# Side-chain fit in a nanobody against ribosomal protein eS24

The chemical problem at this site is that greasy and charged groups lie close together. A binder has to cover methionine, leucine and isoleucine side chains while also accommodating acidic residues and exposed backbone, which need polar partners once water is displaced.

The target is small ribosomal subunit protein eS24 from Methanothermobacter, possibly a single domain of it, and the binder is a 119-residue nanobody. All structures here are computer models, and every binding outcome is a prediction drawn from them rather than a measurement.

Target sequence: MEIKITDEKENPLLSRTEIKFECLYHGEPTPKILEVKKKLVAMLNSDKDLLVVDALKPYFGEGKAKGYAKLYQDKKALEEIEQKHVIEKNLEEKMETEGEE

Starting nanobody: QVQLQESGGGLVQAGGSLRLSCAASGISIRNNAVAWYRQTPGKQRERIAIIYKGGFINYVDSVKGRFTISRDDAKNTMYLQMNSLIPEDTAVYYCNLEVYSDGRREQFWGRGTQVTVSS

The predicted pose of the binder on its target:
């Protein structure tokens, strides 16, 4: 898969950089959040503990998705500011969950 | 210690070209995003071009098609080719290197080089 950053903007009030991107994956399934995160961290030469992928929204039938990520200045800022459900989506240890047991 | 040093600035007539260089020491640029910023007096420093480790390049609209960022990792040097210069390009130009370590972002800056475009 390939990532194209479409916008990058500093948000000093929230101690983060806000990143809009497109993810291109022609002929492949929609990538998982953690796969996208790994690629973004490498591409931005950042730290996996500072970057979260907030959203990844596929375009119908086009083999691409629109995405939004946040790159925090430090771990304290991420932990204090970022929403719990976004943090949980970005954990490598997240367990697969079915609807009921 | 990390140092960034710009060179290649100066006075140029409108329509002319300049090539800025930025040599890094104390750290390799190979694995890091590198960028050029510019600043006019009384205004905030503006990022005008960036090249990420993966080779993705982005420009602000005001310089697209006129400026080209590049890097030579073997020489530990980044460049900004500036063509078709206009008086609005007059500014101090800074190179920038971002490094992530110990759970935080650190930015390194050069001292800046003046570019003046006369009409």
């Amino acid at each position: 898969m390939e990532i194209k950053i479409t916008d990058e903007k500093e948000n000093p009030l929230l101690s983060r950089t806000e990143i809009k991107f497109e993810c291109l994956y022609h002929g492949e399934p929609t990538p998982k959040i953690l796969e996208v995160k790994k690629k973004l961290v490498a591409m931005l030469n950042s730290d996996k503990d500072l970057l979260v992928v907030d959203a990844l929204k596929p375009y119908f039938g086009e083999g691409k998705a629109k995405g939004y990520a946040k790159l925090y200045q430090d771990k304290k800022a991420l932990e204090e500011i970022e929403q719990k459900h976004v943090i949980e989506k970005n954990l490598e240890e997240k367990m697969e969950t079915e609807g009921e047991e | 210690q990390v140092q960034l040093q710009e060179s290649g600035g100066g006075l140029v007539q409108a329509g002319g070209s300049l090539r800025l260089s930025c040599a890094a020491s104390g750290i390799s640029i190979r694995n890091n995003a590198v960028a050029w910023y510019r600043q006019t007096p009384g205004k905030q420093r503006e990022r005008i071009a960036i090249i990420y480790k993966g080779g993705f390049i982005n420009y602000v609209d005001s310089v697209k098609g006129r400026f080209t960022i590049s890097r030579d990792d073997a020489k530990n040097t980044m460049y900004l080719q500036m063509n078709s210069l206009i008086p609005e390009d007059t500014a101090v130009y800074y190179c920038n290197l971002e490094v992530y370590s110990d759970g935080r972002r650190e930015q390194f800056w050069g001292r800046g080089t003046q570019v003046t475009v006369s009409s």

Numbering is sequential along each chain and follows no antibody scheme. Mutations are always in the binder, and each variant is built on and compared with the incumbent, the best design up to that point.

## CDR2 and the target's Ile5 and Met43

F56Y adds a hydroxyl to CDR2's Phe56, which rests against the target's Ile5 and Met43. The variant is predicted to bind more weakly. Its placement on the target is uncertain, so its contacts cannot be read, but a polar tip may be costly beside these nonpolar side chains.

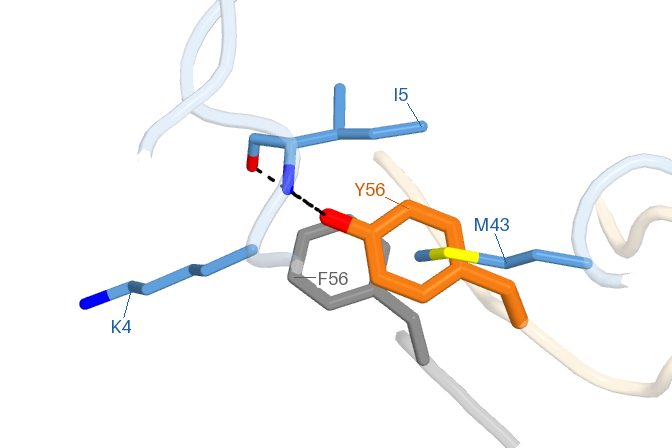
F56Y near the target's Lys4, Ile5 and Met43, with the old side chain gray, the new one orange and target residues blue. Throughout, dashed lines are the polar contacts of just the one model drawn; only those that persist from model to model count as bonds in the text.

F56W puts a larger ring system on the same Ile5 and Met43 patch. Computed binding goes down sharply, and no dependable pose emerges. The indole may be too broad for the space.

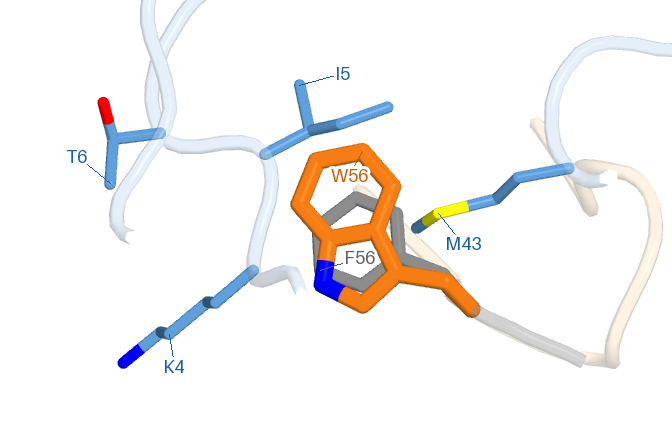
F56W in an overlay of the two designs, with the target's Ile5, Thr6 and Met43.

The next variant combines N32L, F56L and R104Y. In the incumbent, binder Asn32 hydrogen-bonds to target Asn45, Phe56 covers Ile5 and Met43, and Arg104 leans on target Asp74. The combination ranks far worse. With no reliable complex to inspect, the loss cannot be divided among the mutations.

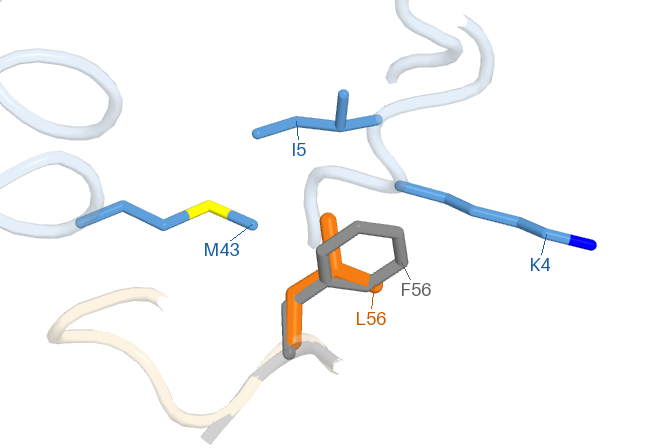
F56L in an overlay, beside the target's Lys4, Ile5 and Met43.

F56P exchanges the ring lying on Ile5 and Met43 for proline. Predicted affinity is much lower, and the model cannot place the binder with confidence. Proline has little reach and restricts the backbone, and either could disturb CDR2.

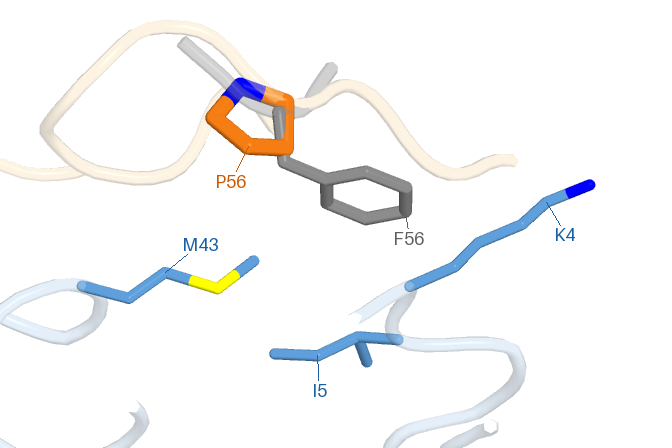
F56P with the target's Lys4, Ile5 and Met43.

## CDR3 and the polar side of the site

Y52F, E98Y and R105H arrive together. The binder's Tyr52 touches target Ile5 and Leu44 and hydrogen-bonds to Glu8, while its Glu98 has no steady partner. Arg105 forms a salt bridge with target Glu10, hydrogen-bonds to Thr17, and meets Gln73 through both packing and backbone pairing.

This variant is predicted to bind far more weakly and has no well-defined pose. Histidine is shorter than arginine and mostly neutral, so a lost salt bridge is plausible, though the other mutations could matter as much.

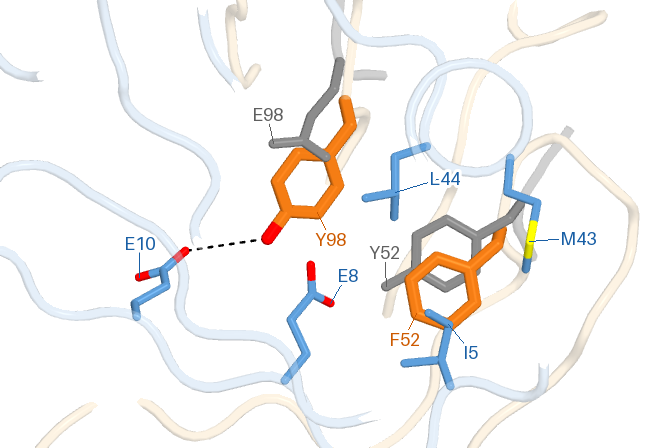
Y52F and E98Y among the target's Ile5, Glu8, Glu10 and Leu44.

G103Y adds a side chain to CDR3's Gly103, whose backbone hydrogen-bonds to that of target Lys75. It ranks worse, with the docking left uncertain. Such a close approach may depend on glycine's small size or its conformational freedom.

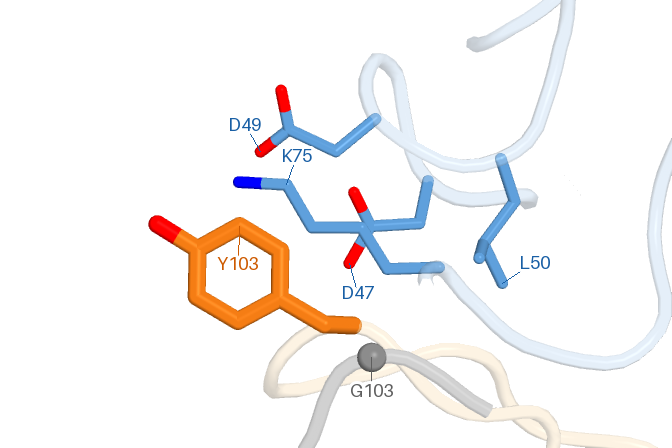
G103Y near the target's Asp47, Leu50 and Lys75.

R104N shortens and neutralizes the binder arginine that lies against target Asp74. Computed binding falls steeply, and the model finds no trustworthy arrangement. That modest contact hardly explains so large a drop, although positive charge may help near an acidic surface.

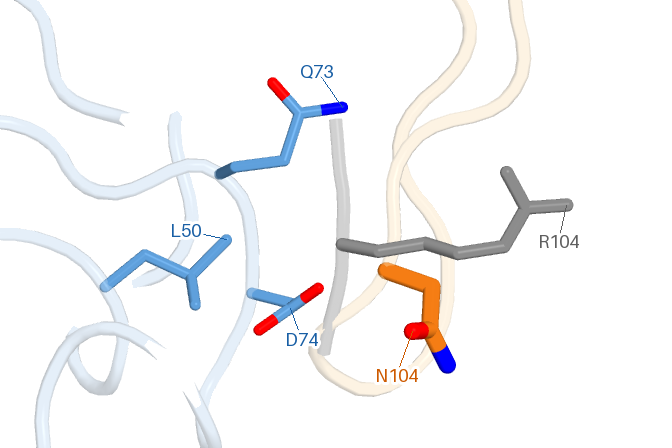
R104N with the target's Leu50, Gln73 and Asp74.

## CDR2 at the Leu44 helix

Y52L removes the binder tyrosine that contacts Ile5 and Leu44, along with its hydrogen bond to Glu8. The variant is predicted to bind more tightly and becomes the incumbent. Leu52 sits against all of those target residues, binder Lys53 now reaches Leu44, and Phe56 extends onto the target's Thr6 and Asp7. A compact hydrophobe seems to let the loop settle more closely, outweighing the lost hydrogen bond.

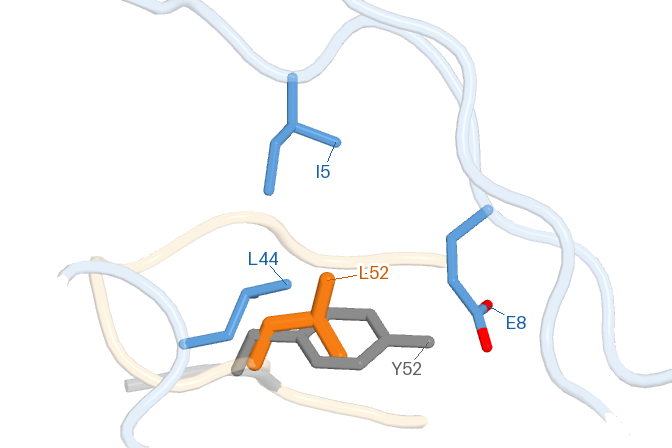
Y52L in an overlay, with the target's Ile5, Glu8 and Leu44.

K53Y places a ring where binder Lys53 lies along target Leu44 and Asn45. Predicted affinity is far lower, and the pose is unresolved. A rigid, bulky group may crowd the end of the helix where lysine can bend away.

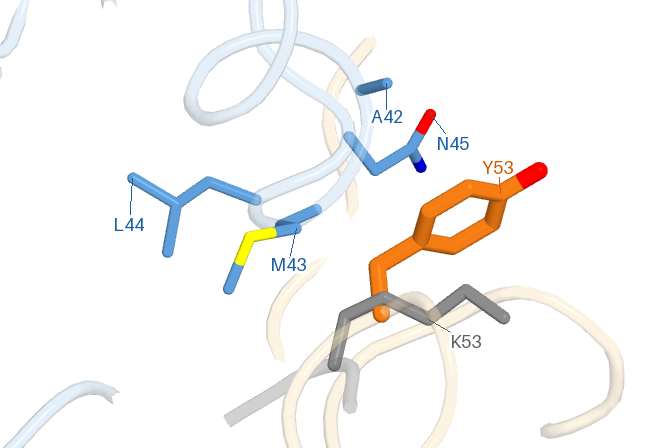
K53Y beside the target's Met43, Leu44 and Asn45.

L52D puts a carboxylate in place of the leucine touching Ile5, Glu8 and Leu44. It ranks much worse and yields no credible complex. Aspartate would probably shed water against nonpolar groups while also repelling the target's Glu8.

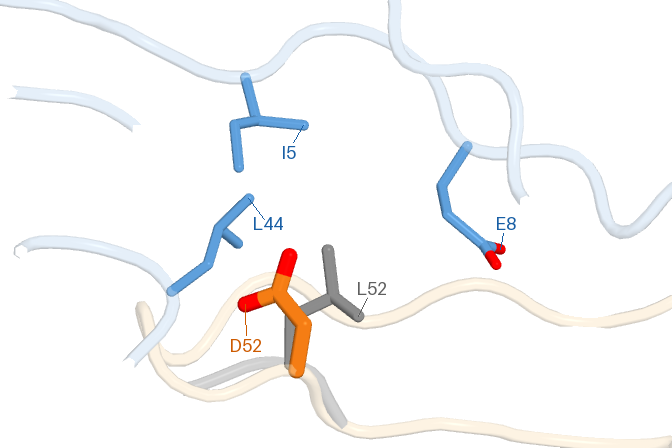
L52D in an overlay, facing the target's Ile5, Glu8 and Leu44.

F56M, Y100G and R104M alter both CDR2 and CDR3. Phe56 now spans the target strand from Ile5 to Glu8, Tyr100 rests on target Ser46, Leu50 and Leu71, and Arg104 only grazes Leu50, Gln73 and Asp74. Computed binding goes down heavily, with no settled pose. Removing both aromatic rings likely sacrifices packing, but no single mutation can be blamed.

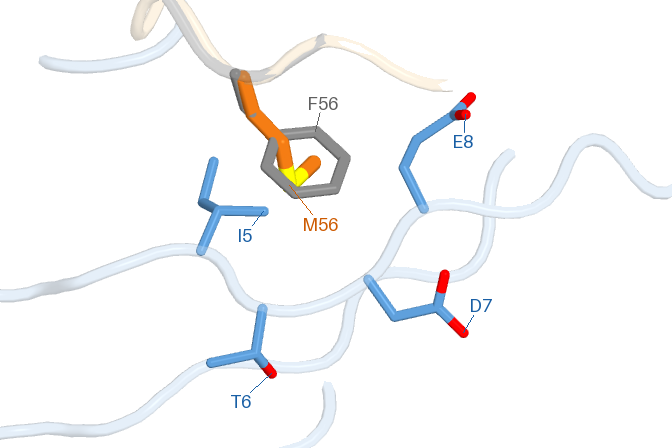
F56M in an overlay, along the target's Ile5 to Glu8.

K53A trims the lysine on Leu44 and Asn45 to a methyl group. The variant is predicted to bind far more tightly and takes over as incumbent, keeping Leu52. Ala53 still touches Leu44, the binder's Gly54 gains a backbone hydrogen bond with that of target Met43, and Asn32 recovers its hydrogen bond to Asn45. Less bulk apparently lets the loop approach the helix, which also fits the result with tyrosine here.

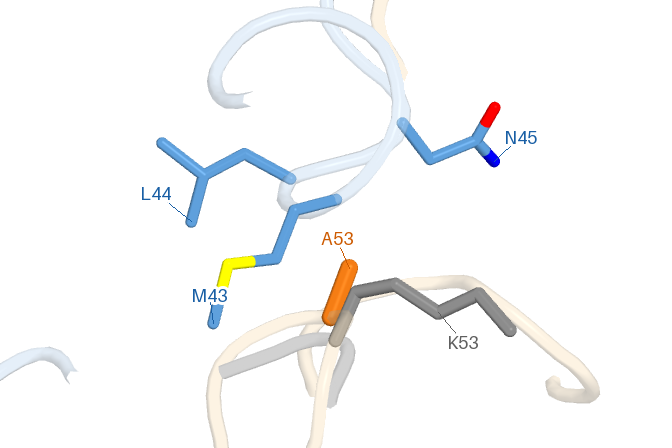
K53A with the target's Met43, Leu44 and Asn45.

## Contacts around Glu8 and Asn45

N32S, N58G and R104K are tried together. Binder Asn32 bonds to Asn45, Asn58 hydrogen-bonds to both the backbone and side chain of target Glu8, and Arg104 brushes Leu50, Gln73 and Asp74. Predicted affinity is lower. Ser32 and Gly58 hold no steady contacts, Lys104 keeps the same light touch, and Leu52 picks up Ile5. The missing hydrogen bonds are the likeliest cause, though their separate contributions are unknown.

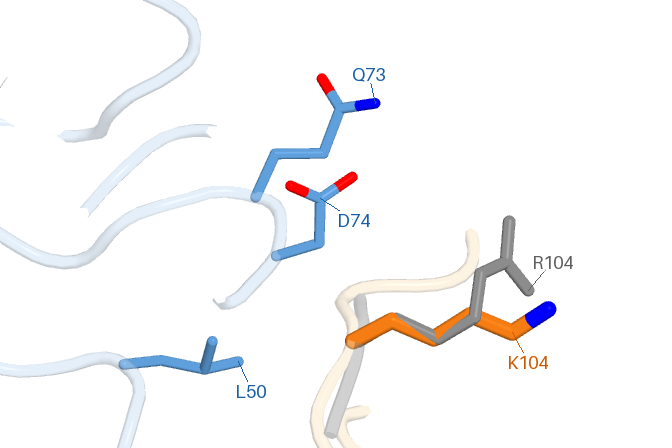
R104K near the target's Leu50, Gln73 and Asp74.

N58Q lengthens the binder amide that holds Glu8 by one methylene. The variant ranks far worse. Gln58 bonds instead to the backbone of target Ile3 and Ile5 and lies against Lys4. Leu52 gains contact with Ile5, but Gly103 loses a backbone hydrogen bond to target Asp47. The longer amide appears to favor a shifted fit, in which new bonds do not repay those given up.

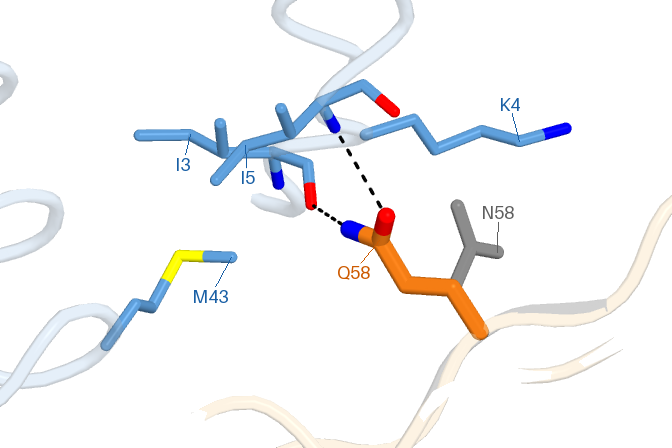
N58Q in an overlay, with the target's Ile3, Lys4, Ile5 and Met43.

N31D, A53S and R105Y touch every CDR. Binder Asn31 bonds through its backbone to Asn45, Ala53 contacts Leu44, and Arg105 engages Glu10 and Gln73. Computed binding drops greatly, and the binder's position is indeterminate. Adding an acid and removing a cation could hurt against this acidic site, as could a hydroxyl beside Leu44, but these effects are not separated.

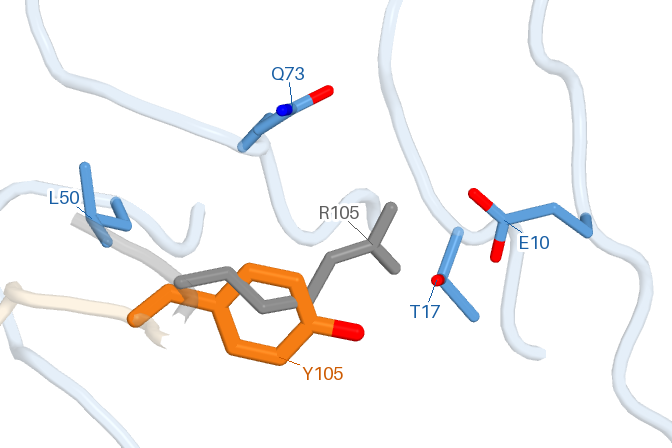
R105Y in an overlay, among the target's Glu10, Thr17, Leu50 and Gln73.

## CDR2 between strand and helix

F56L, this time alone, replaces the ring spanning target Ile5 to Glu8. It is predicted to bind much more weakly. Leu56 retains Ile5, Thr6 and Asp7 but misses Glu8, while Leu52 loses Leu44 and Asn58 loses its bond to the Glu8 side chain. Phenylalanine's flat shape seems to brace its neighbors. Taken with the tyrosine, tryptophan and proline variants, this suggests that neither hydrophobicity nor aromaticity is sufficient here.

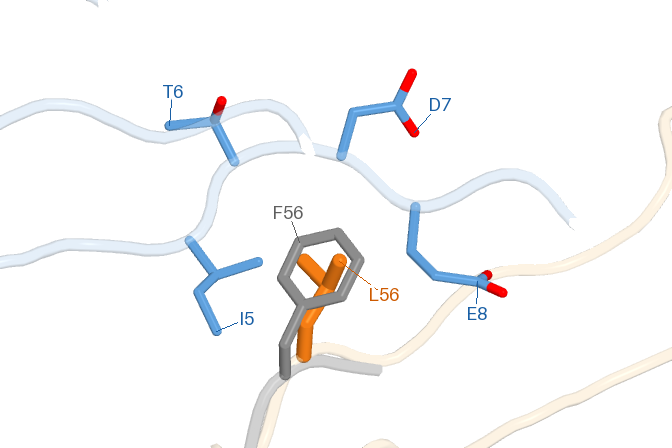
F56L against the target's Ile5, Thr6, Asp7 and Glu8.

Another variant carries I29L, G54S and E98Q. The binder's Ile29 and Glu98 have no steady target contacts, and Gly54 pairs with the backbone of Met43. Predicted affinity is higher, and all three mutations pass into the new incumbent. Ser54 keeps the backbone bond and adds packing against Met43, whereas Leu29 and Gln98 still lack steady partners. The extra packing may help, as may the removal of a negative charge, but no variant isolates either.

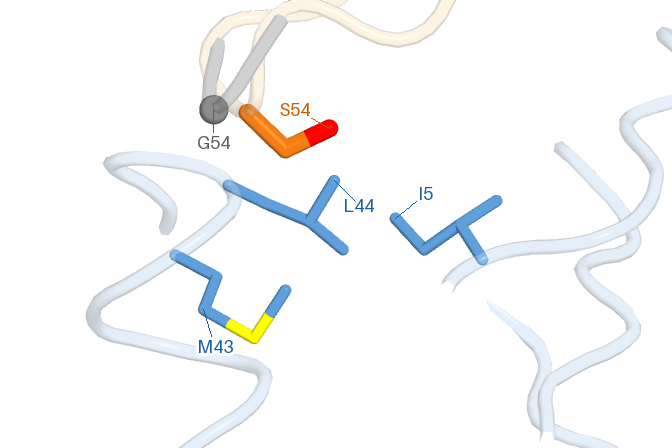
G54S beside the target's Ile5, Met43 and Leu44.

## The resulting interface

The best design overall carries I29L, Y52L, K53A, G54S and E98Q. It ranks far better than the starting nanobody, and its interface is modeled with confidence.

Final sequence: QVQLQESGGGLVQAGGSLRLSCAASGISLRNNAVAWYRQTPGKQRERIAIILASGFINYVDSVKGRFTISRDDAKNTMYLQMNSLIPEDTAVYYCNLQVYSDGRREQFWGRGTQVTVSS

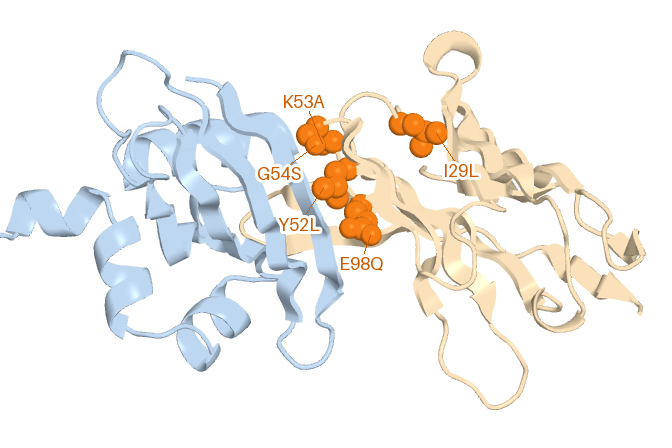
The whole final complex, with the target pale blue, the binder pale orange and side chains that differ from the start as orange spheres.

## What the predictions favor

Against the target's Met43 and Leu44, the predictions favor a compact CDR2: leucine at binder position 52, alanine at 53, and a small residue at 54 that preserves backbone pairing. Along the Ile5 to Glu8 strand they favor phenylalanine at 56 over every substitute tried, and asparagine at 58, whose length suits Glu8.

CDR3 holds the other side, with glycine at 103 close to target Asp47 and Lys75 and arginine at 104 beside Asp74. Tyr100 covers Leu50 and Leu71, and Arg105 pairs with Glu10, although both were mutated only in combinations. The binder's Asn31 and Asn32 bond to Asn45, and its untested framework Arg47 forms salt bridges with Glu8 and Glu10. Keeping these is the cautious choice.

The predictions argue against an acid at 52, bulk at 53 or 103, a longer amide at 58, and a short neutral amide at 104. Overall they favor close-fitting nonpolar side chains in CDR2, flanked by hydrogen-bonding groups and by positive charge facing the target's acids.